User: Here is a 63-residue minibinder against a MEDS domain-containing protein from Bacillales. How does it sit?

Target: MNTTLQQSIERKRDLHILYSYKEIEDYIQTVATFIEDGIYAGEYTILIDNERIQLLVQHELRKRFSDEDMNYLHYINNFHFYYSTGSYHPATIEEYLLATLTPYVDQQLQFRLWAHVEWATIEGPLHVIRDVELSADKTVSKLSFPLICAYNEDRMPDHLKKLLVETHPFLLVNDELVLSELYEKNHTKM

Starting binder: MRPLTPEELYDKRWDELRDDFFRQIDELYRGDFDDEGREEFKRIFRRFMEDLSELREAYLAAQ

The two are predicted to dock like this:
Amino acid sequence: MNTTLQQSIERKRDLHILYSYKEIEDYIQTVATFIEDGIYAGEYTILIDNERIQLLVQHELRKRFSDEDMNYLHYINNFHFYYSTGSYHPATIEEYLLATLTPYVDQQLQFRLWAHVEWATIEGPLHVIRDVELSADKTVSKLSFPLICAYNEDRMPDHLKKLLVETHPFLLVNDELVLSELYEKNHTKM
Amino acid sequence: MRPLTPEELYDKRWDELRDDFFRQIDELYRGDFDDEGREEFKRIFRRFMEDLSELREAYLAAQ
């Protein structure tokens, strides 16, 4: 039985999801649907993405949504989110994430998160990527919200792909969640 | 050769800025990432964000 992403979110909120994409058109439709479903559900979407994607997403959504509806979208620039502290440092990224989420948690608002990770093609700091994704996995489990981590397949060599499927319990494939067989779930539930 | 539309110019320049940023960051990570490397990272990042902001403003003004 195939279950859509939105149906999965309605059943279980602590979802840490890997989305790998090839074509920008598919990406825009997928993130726009994620935000649209959030709006219909009365949930905020925190979009951590680049300005070019933000413009495209805004254009797509404003075809159907009013300014008031668009208040459910909170944009953060992903380059600023990941790199603003002068290094790609897991603890600092975690602090920024928690600071971003605090207003929503304190006000008991429903929210979902979309993070576009545009990793440089660096071979060396895989442990940094692993630490960031493991920290995000723990945060998702603790605060219970859907998180999509999006990666461009054209910038995903095999060793990064393996690392990513090992750090995410769910994969988004054609608008459906599938379990990641390589995920090491128990160390992330503390 | 025809002039680029505002949209085409924005997309082309955006890709150039992003690729140049990633190239510079890749070069830093191949070296010793010491205090000097961290300071150079901050300079590169600030320049990148300023260039993106200027590009966005130019694009929106052309709309």

Advisor: Two helices lie against the target. Binder F22, F45, F48, M49 and L52 gather around target F79, while binder D11 and D15 form salt bridges with target R52. All structures and outcomes here are computed, with no experiment behind them.

User: The first trial is F45Y. Binder F45 touches target F79, Y83 and S84. Is this a gain-of-affinity replacement?

Advisor: No, predicted affinity is about the same, so the starting design remains the parent for the next trial. Tyrosine keeps those contacts, and its hydroxyl hydrogen-bonds to target H80, perhaps only repaying the cost of shedding water.

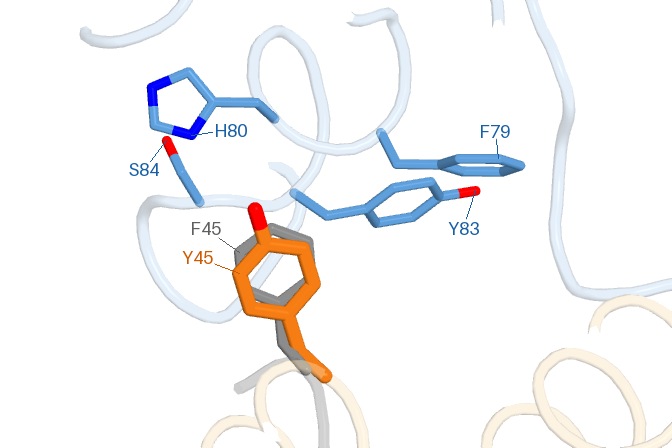
F45Y beside target F79, H80, Y83 and S84, with the old side chain gray, the new one orange and target residues blue. Dashes in these pictures mark polar contacts in a single prediction; a bond that most other predictions lack is treated as absent in the text.

User: All three positions in F22K+F45L+F48Y contact target F79, with F22 also reaching target E118 and R155. Does this combination reduce affinity?

Advisor: Yes, predicted affinity falls sharply, and the parent stays. No reliable binding pose emerges. Disrupting the aromatic cluster around F79 is a plausible cause, though no single replacement can be blamed.

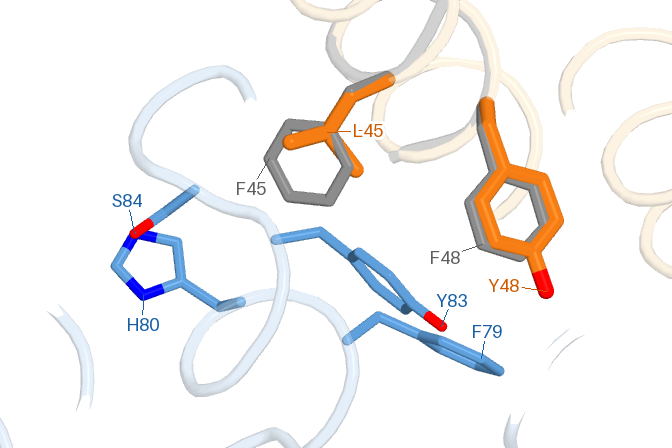
F45L and F48Y, overlaid on the parent's pose, near target F79, H80, Y83 and S84.

User: Binder D26 hydrogen-bonds to target T121. True or false: D26N binds less tightly than the parent.

Advisor: False; modelled binding is roughly equal, and D26 stays. The similarly sized asparagine keeps the bond and rests against T121, suggesting that the charge is dispensable here.

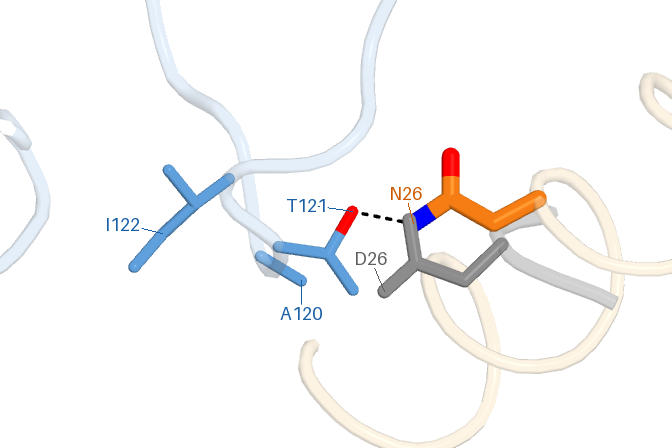
D26N beside target A120, T121 and I122.

User: Binder F48 touches target F79, R56 forms a salt bridge with target E51, and L60 has no steady contact. Would F48Y+R56V+L60F make a poorer binder?

Advisor: Yes, a much poorer one by prediction, so it is dropped. Y48 still meets F79, V56 touches target E51 and R52, and F60 reaches target L55 and L56. The salt bridge disappears, as does binder Y10's contact with L55. Either loss may matter, but the replacements cannot be separated.

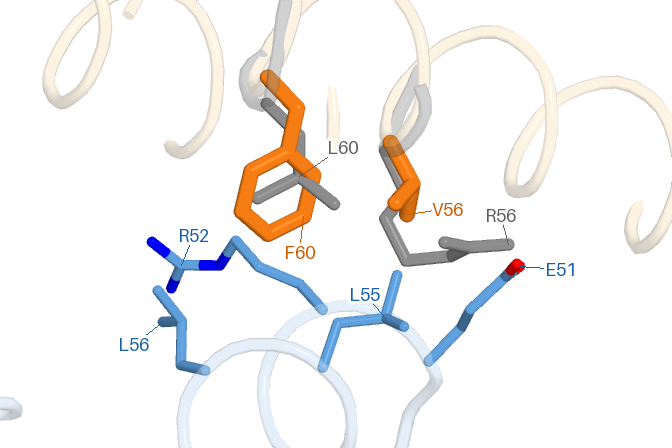
R56V and L60F near target E51, R52, L55 and L56, with the parent overlaid on the new pose.

User: Binder W14 lies against target N50 and R52. Which binds more tightly, W14F or the parent?

Advisor: W14F, by a wide predicted margin, and it becomes the parent. Phenylalanine keeps both contacts and adds target F79. Binder R18 also gains F79 and a salt bridge with target E118. The smaller ring probably lets this helix settle more snugly.

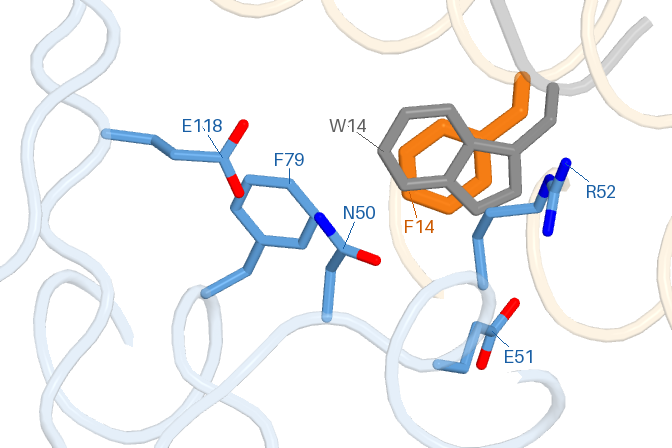
W14F among target N50, E51, R52, F79 and E118.

User: In this parent, binder K42 has no steady target contact. How should K42L rank?

Advisor: Level with the parent in predicted binding, so K42 stays. Leucine touches target G86, but this contact probably buries too little surface to matter.

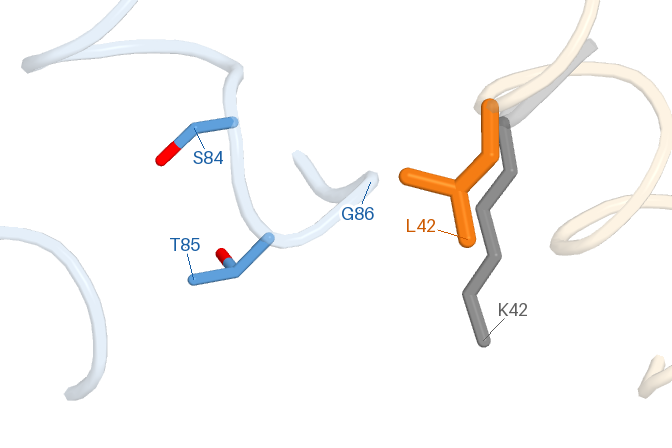
K42L near target S84, T85 and G86.

User: Binder Y10 touches target R52 and L55, F14 touches target N50, R52 and F79, and F21 touches target Y83. Is Y10L+F14G+F21L a gain-of-affinity combination?

Advisor: No, predicted affinity drops steeply, and it is discarded. The variant has no dependable pose. Removing these rings together probably strips away too much packing, and glycine may also destabilize the helix.

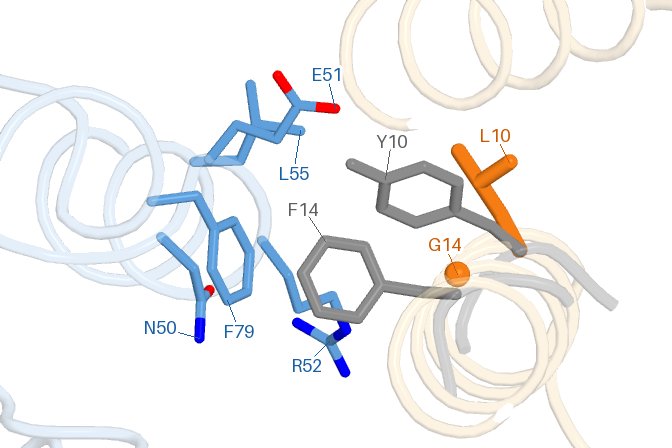
Y10L and F14G, overlaid on the parent's pose, near target N50, E51, R52, L55 and F79.

User: Binder L52 rests against target F79. Does L52F reduce affinity?

Advisor: Yes, the predicted loss is large, so leucine stays. The new ring only grazes target E51, and neither it nor binder F14 contacts F79. It seems too bulky for leucine's space.

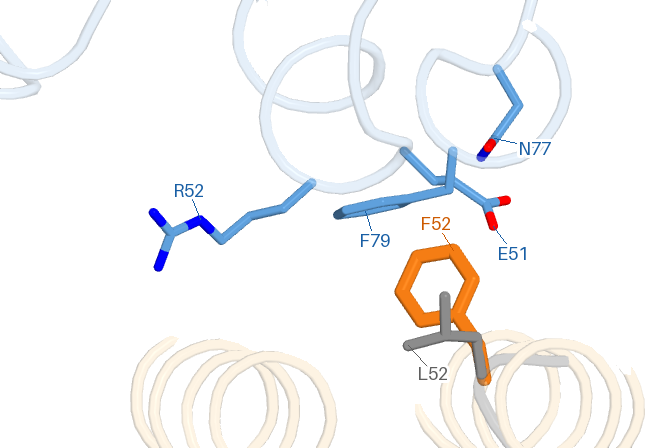
L52F near target E51, R52, N77 and F79.

User: Binder F14 and R18 both meet target F79, R18 pairs with target E118, and E50 has no steady contact. True or false: F14H+R18Q+E50A binds less tightly.

Advisor: True, it is predicted to bind less tightly, and the parent stands. H14 retains target N50 and R52 but loses F79. Q18 keeps F79 and trades the salt bridge for a hydrogen bond, while A50 makes no contact. Either of the first two changes could explain the decline.

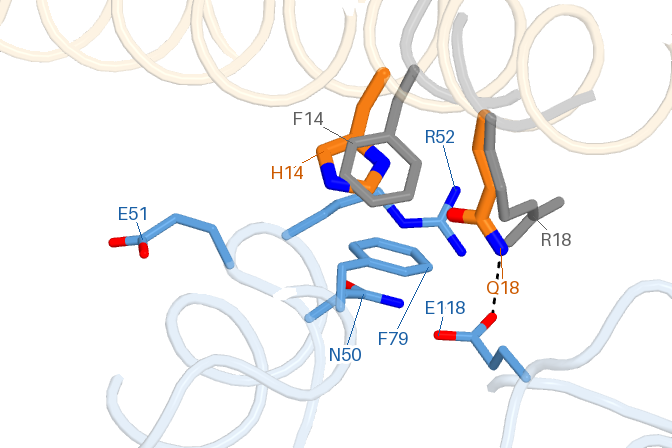
F14H and R18Q with target N50, E51, R52, F79 and E118.

User: Binder D11 forms a salt bridge with target R52, F41 touches target Y83, G86, S87 and Y88, and R56 touches target E51. Would D11A+F41S+R56K make a poorer binder?

Advisor: No, it is predicted to be a better one and becomes the parent. A11 still touches R52, S41 hydrogen-bonds to Y83 and the G86 backbone, and K56 meets E51 and target L55. Binder D19 gains a salt bridge with target R155, while D26 leaves target T121. Serine may suit that polar loop, but the credit belongs to the combination.

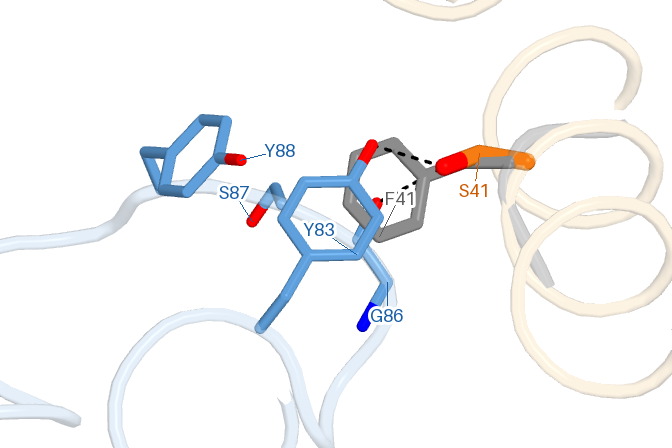
F41S beside target Y83, G86, S87 and Y88.

User: Binder D26 now touches target I122, lies near the like-charged E123 and hydrogen-bonds to the G124 backbone. Which binds more tightly, D26E or the parent?

Advisor: The parent does in the prediction, and it is kept. Glutamate shifts to target A120 and the T121 backbone. Binder F22 loses target I122, and S41 loses its bond to target Y83. Since asparagine was tolerated earlier, the extra length is the likely problem.

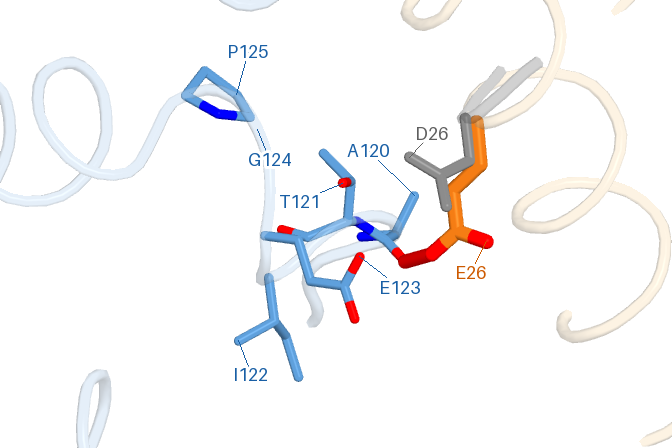
D26E along target A120, T121, I122, E123, G124 and P125.

User: Binder F33 touches target S87, F45 touches target F79, H80, Y83 and S84, and Y59 touches target L55. How should F33L+F45Y+Y59M rank?

Advisor: Far below the parent in predicted binding, so it is set aside. L33 loses contact, M59 only brushes L55, and Y45 bonds to H80 but leaves S84. F45Y alone was neutral in the starting design, which casts suspicion on the other two replacements without proving it.

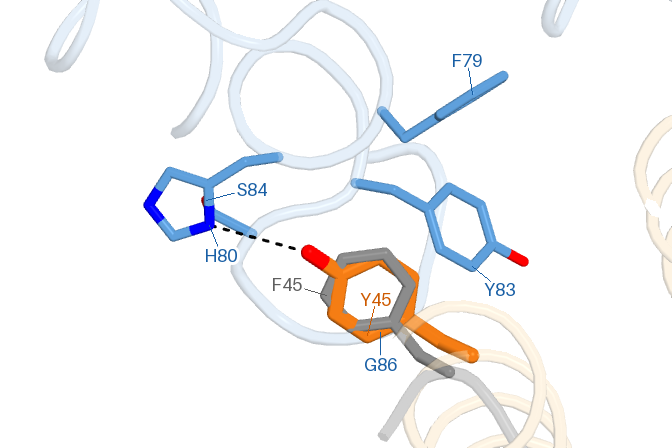
F45Y with target F79, H80, Y83, S84 and G86.

User: Binder Y10 lies against target R52 and L55. Is Y10E a gain-of-affinity replacement?

Advisor: No, predicted affinity is much lower, so Y10 stays. Glutamate forms a salt bridge with R52, but both it and binder Y59 lose L55. An exposed charge pair apparently cannot make up for the ring's packing.

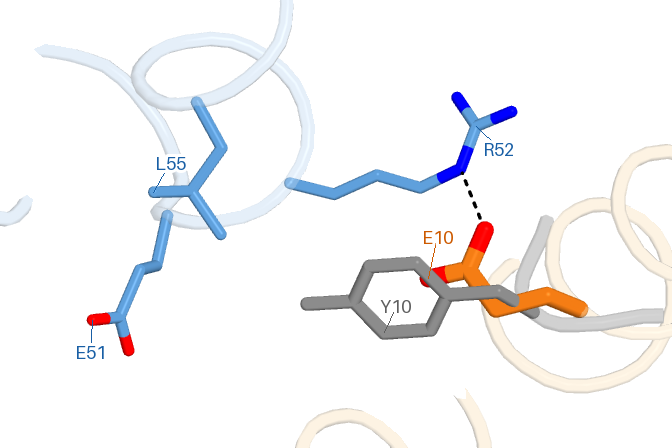
Y10E near target E51, R52 and L55.

User: Binder L52 still contacts target F79. Does L52Y reduce affinity?

Advisor: Yes, greatly in the model, and the parent is unchanged. Tyrosine leaves F79 to touch target E51 and hydrogen-bond to its backbone, while binder Y10 loses target L55. As with phenylalanine, the ring probably does not fit.

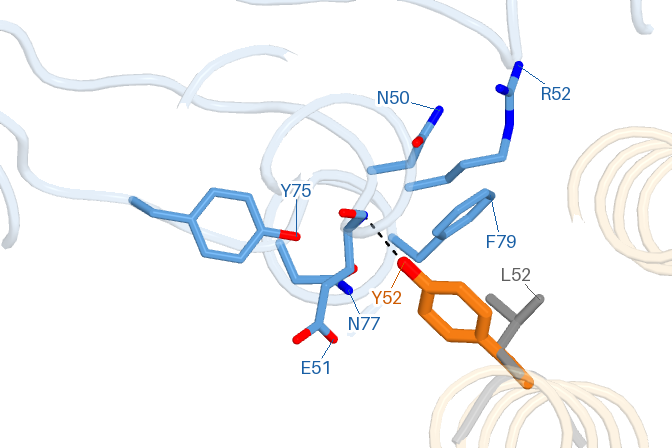
L52Y among target N50, E51, R52, Y75, N77 and F79.

User: Binder R18 touches target F79 and pairs with target E118, D19 pairs with target R155, and K56 touches target E51 and L55. True or false: R18Y+D19E+K56M binds less tightly.

Advisor: True, far less tightly by prediction, so it is not kept. Y18 retains F79 and hydrogen-bonds to E118, E19 scarcely reaches R155, and M56 keeps lysine's contacts. Both salt bridges vanish and binder F14 loses F79, which together may explain the drop.

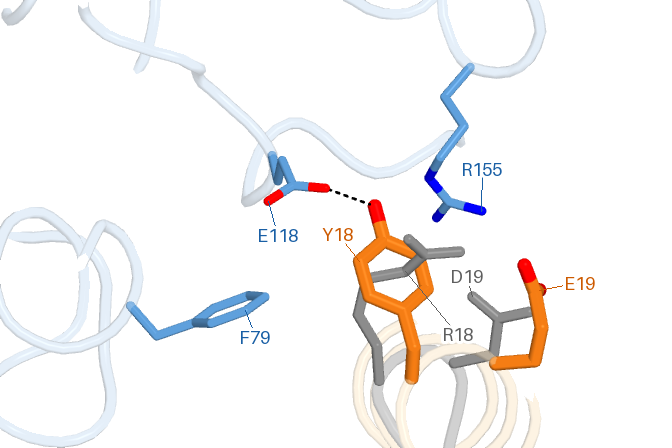
R18Y and D19E with target F79, E118 and R155.

User: Which design is best overall?

Advisor: The one carrying D11A+W14F+F41S+R56K. It is predicted to bind far better than the start, with a confidently modelled interface.

Final binder: MRPLTPEELYAKRFDELRDDFFRQIDELYRGDFDDEGREESKRIFRRFMEDLSELKEAYLAAQ

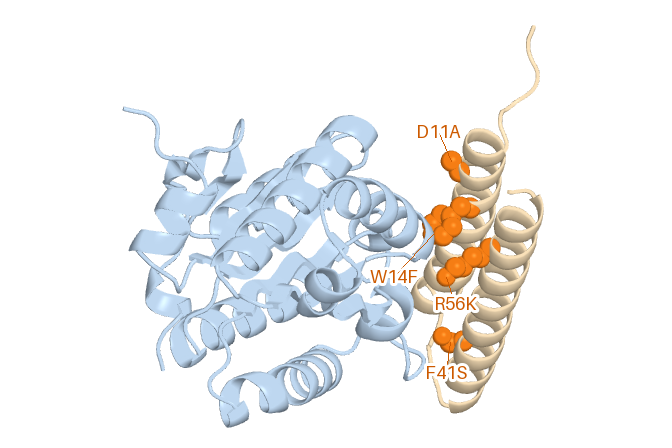
The final complex, with the target pale blue, the binder pale orange and the side chains that differ from the start as orange spheres.

User: What does this target want from a binder?

Advisor: The predictions favor a close hydrophobic fit around target F79, supplied by binder F14, F22, F45, F48 and L52. The clearest preferences are phenylalanine over tryptophan at 14, leucine over aromatic rings at 52, and tyrosine over glutamate at 10, against target R52 and L55. Position 45 tolerated tyrosine on its own.

Around that core, they favor short polar side chains: aspartate, or perhaps asparagine, at binder 26, and possibly serine at 41. Binder R18 and D19, paired with target E118 and R155, look worth keeping, as do A11, F33, K56 and Y59, though these were only changed in combinations.

The predictions argue against crowding binder position 52, lengthening 26, removing several aromatic rings at once, or giving up hydrophobic packing for a new salt bridge or hydrogen bond.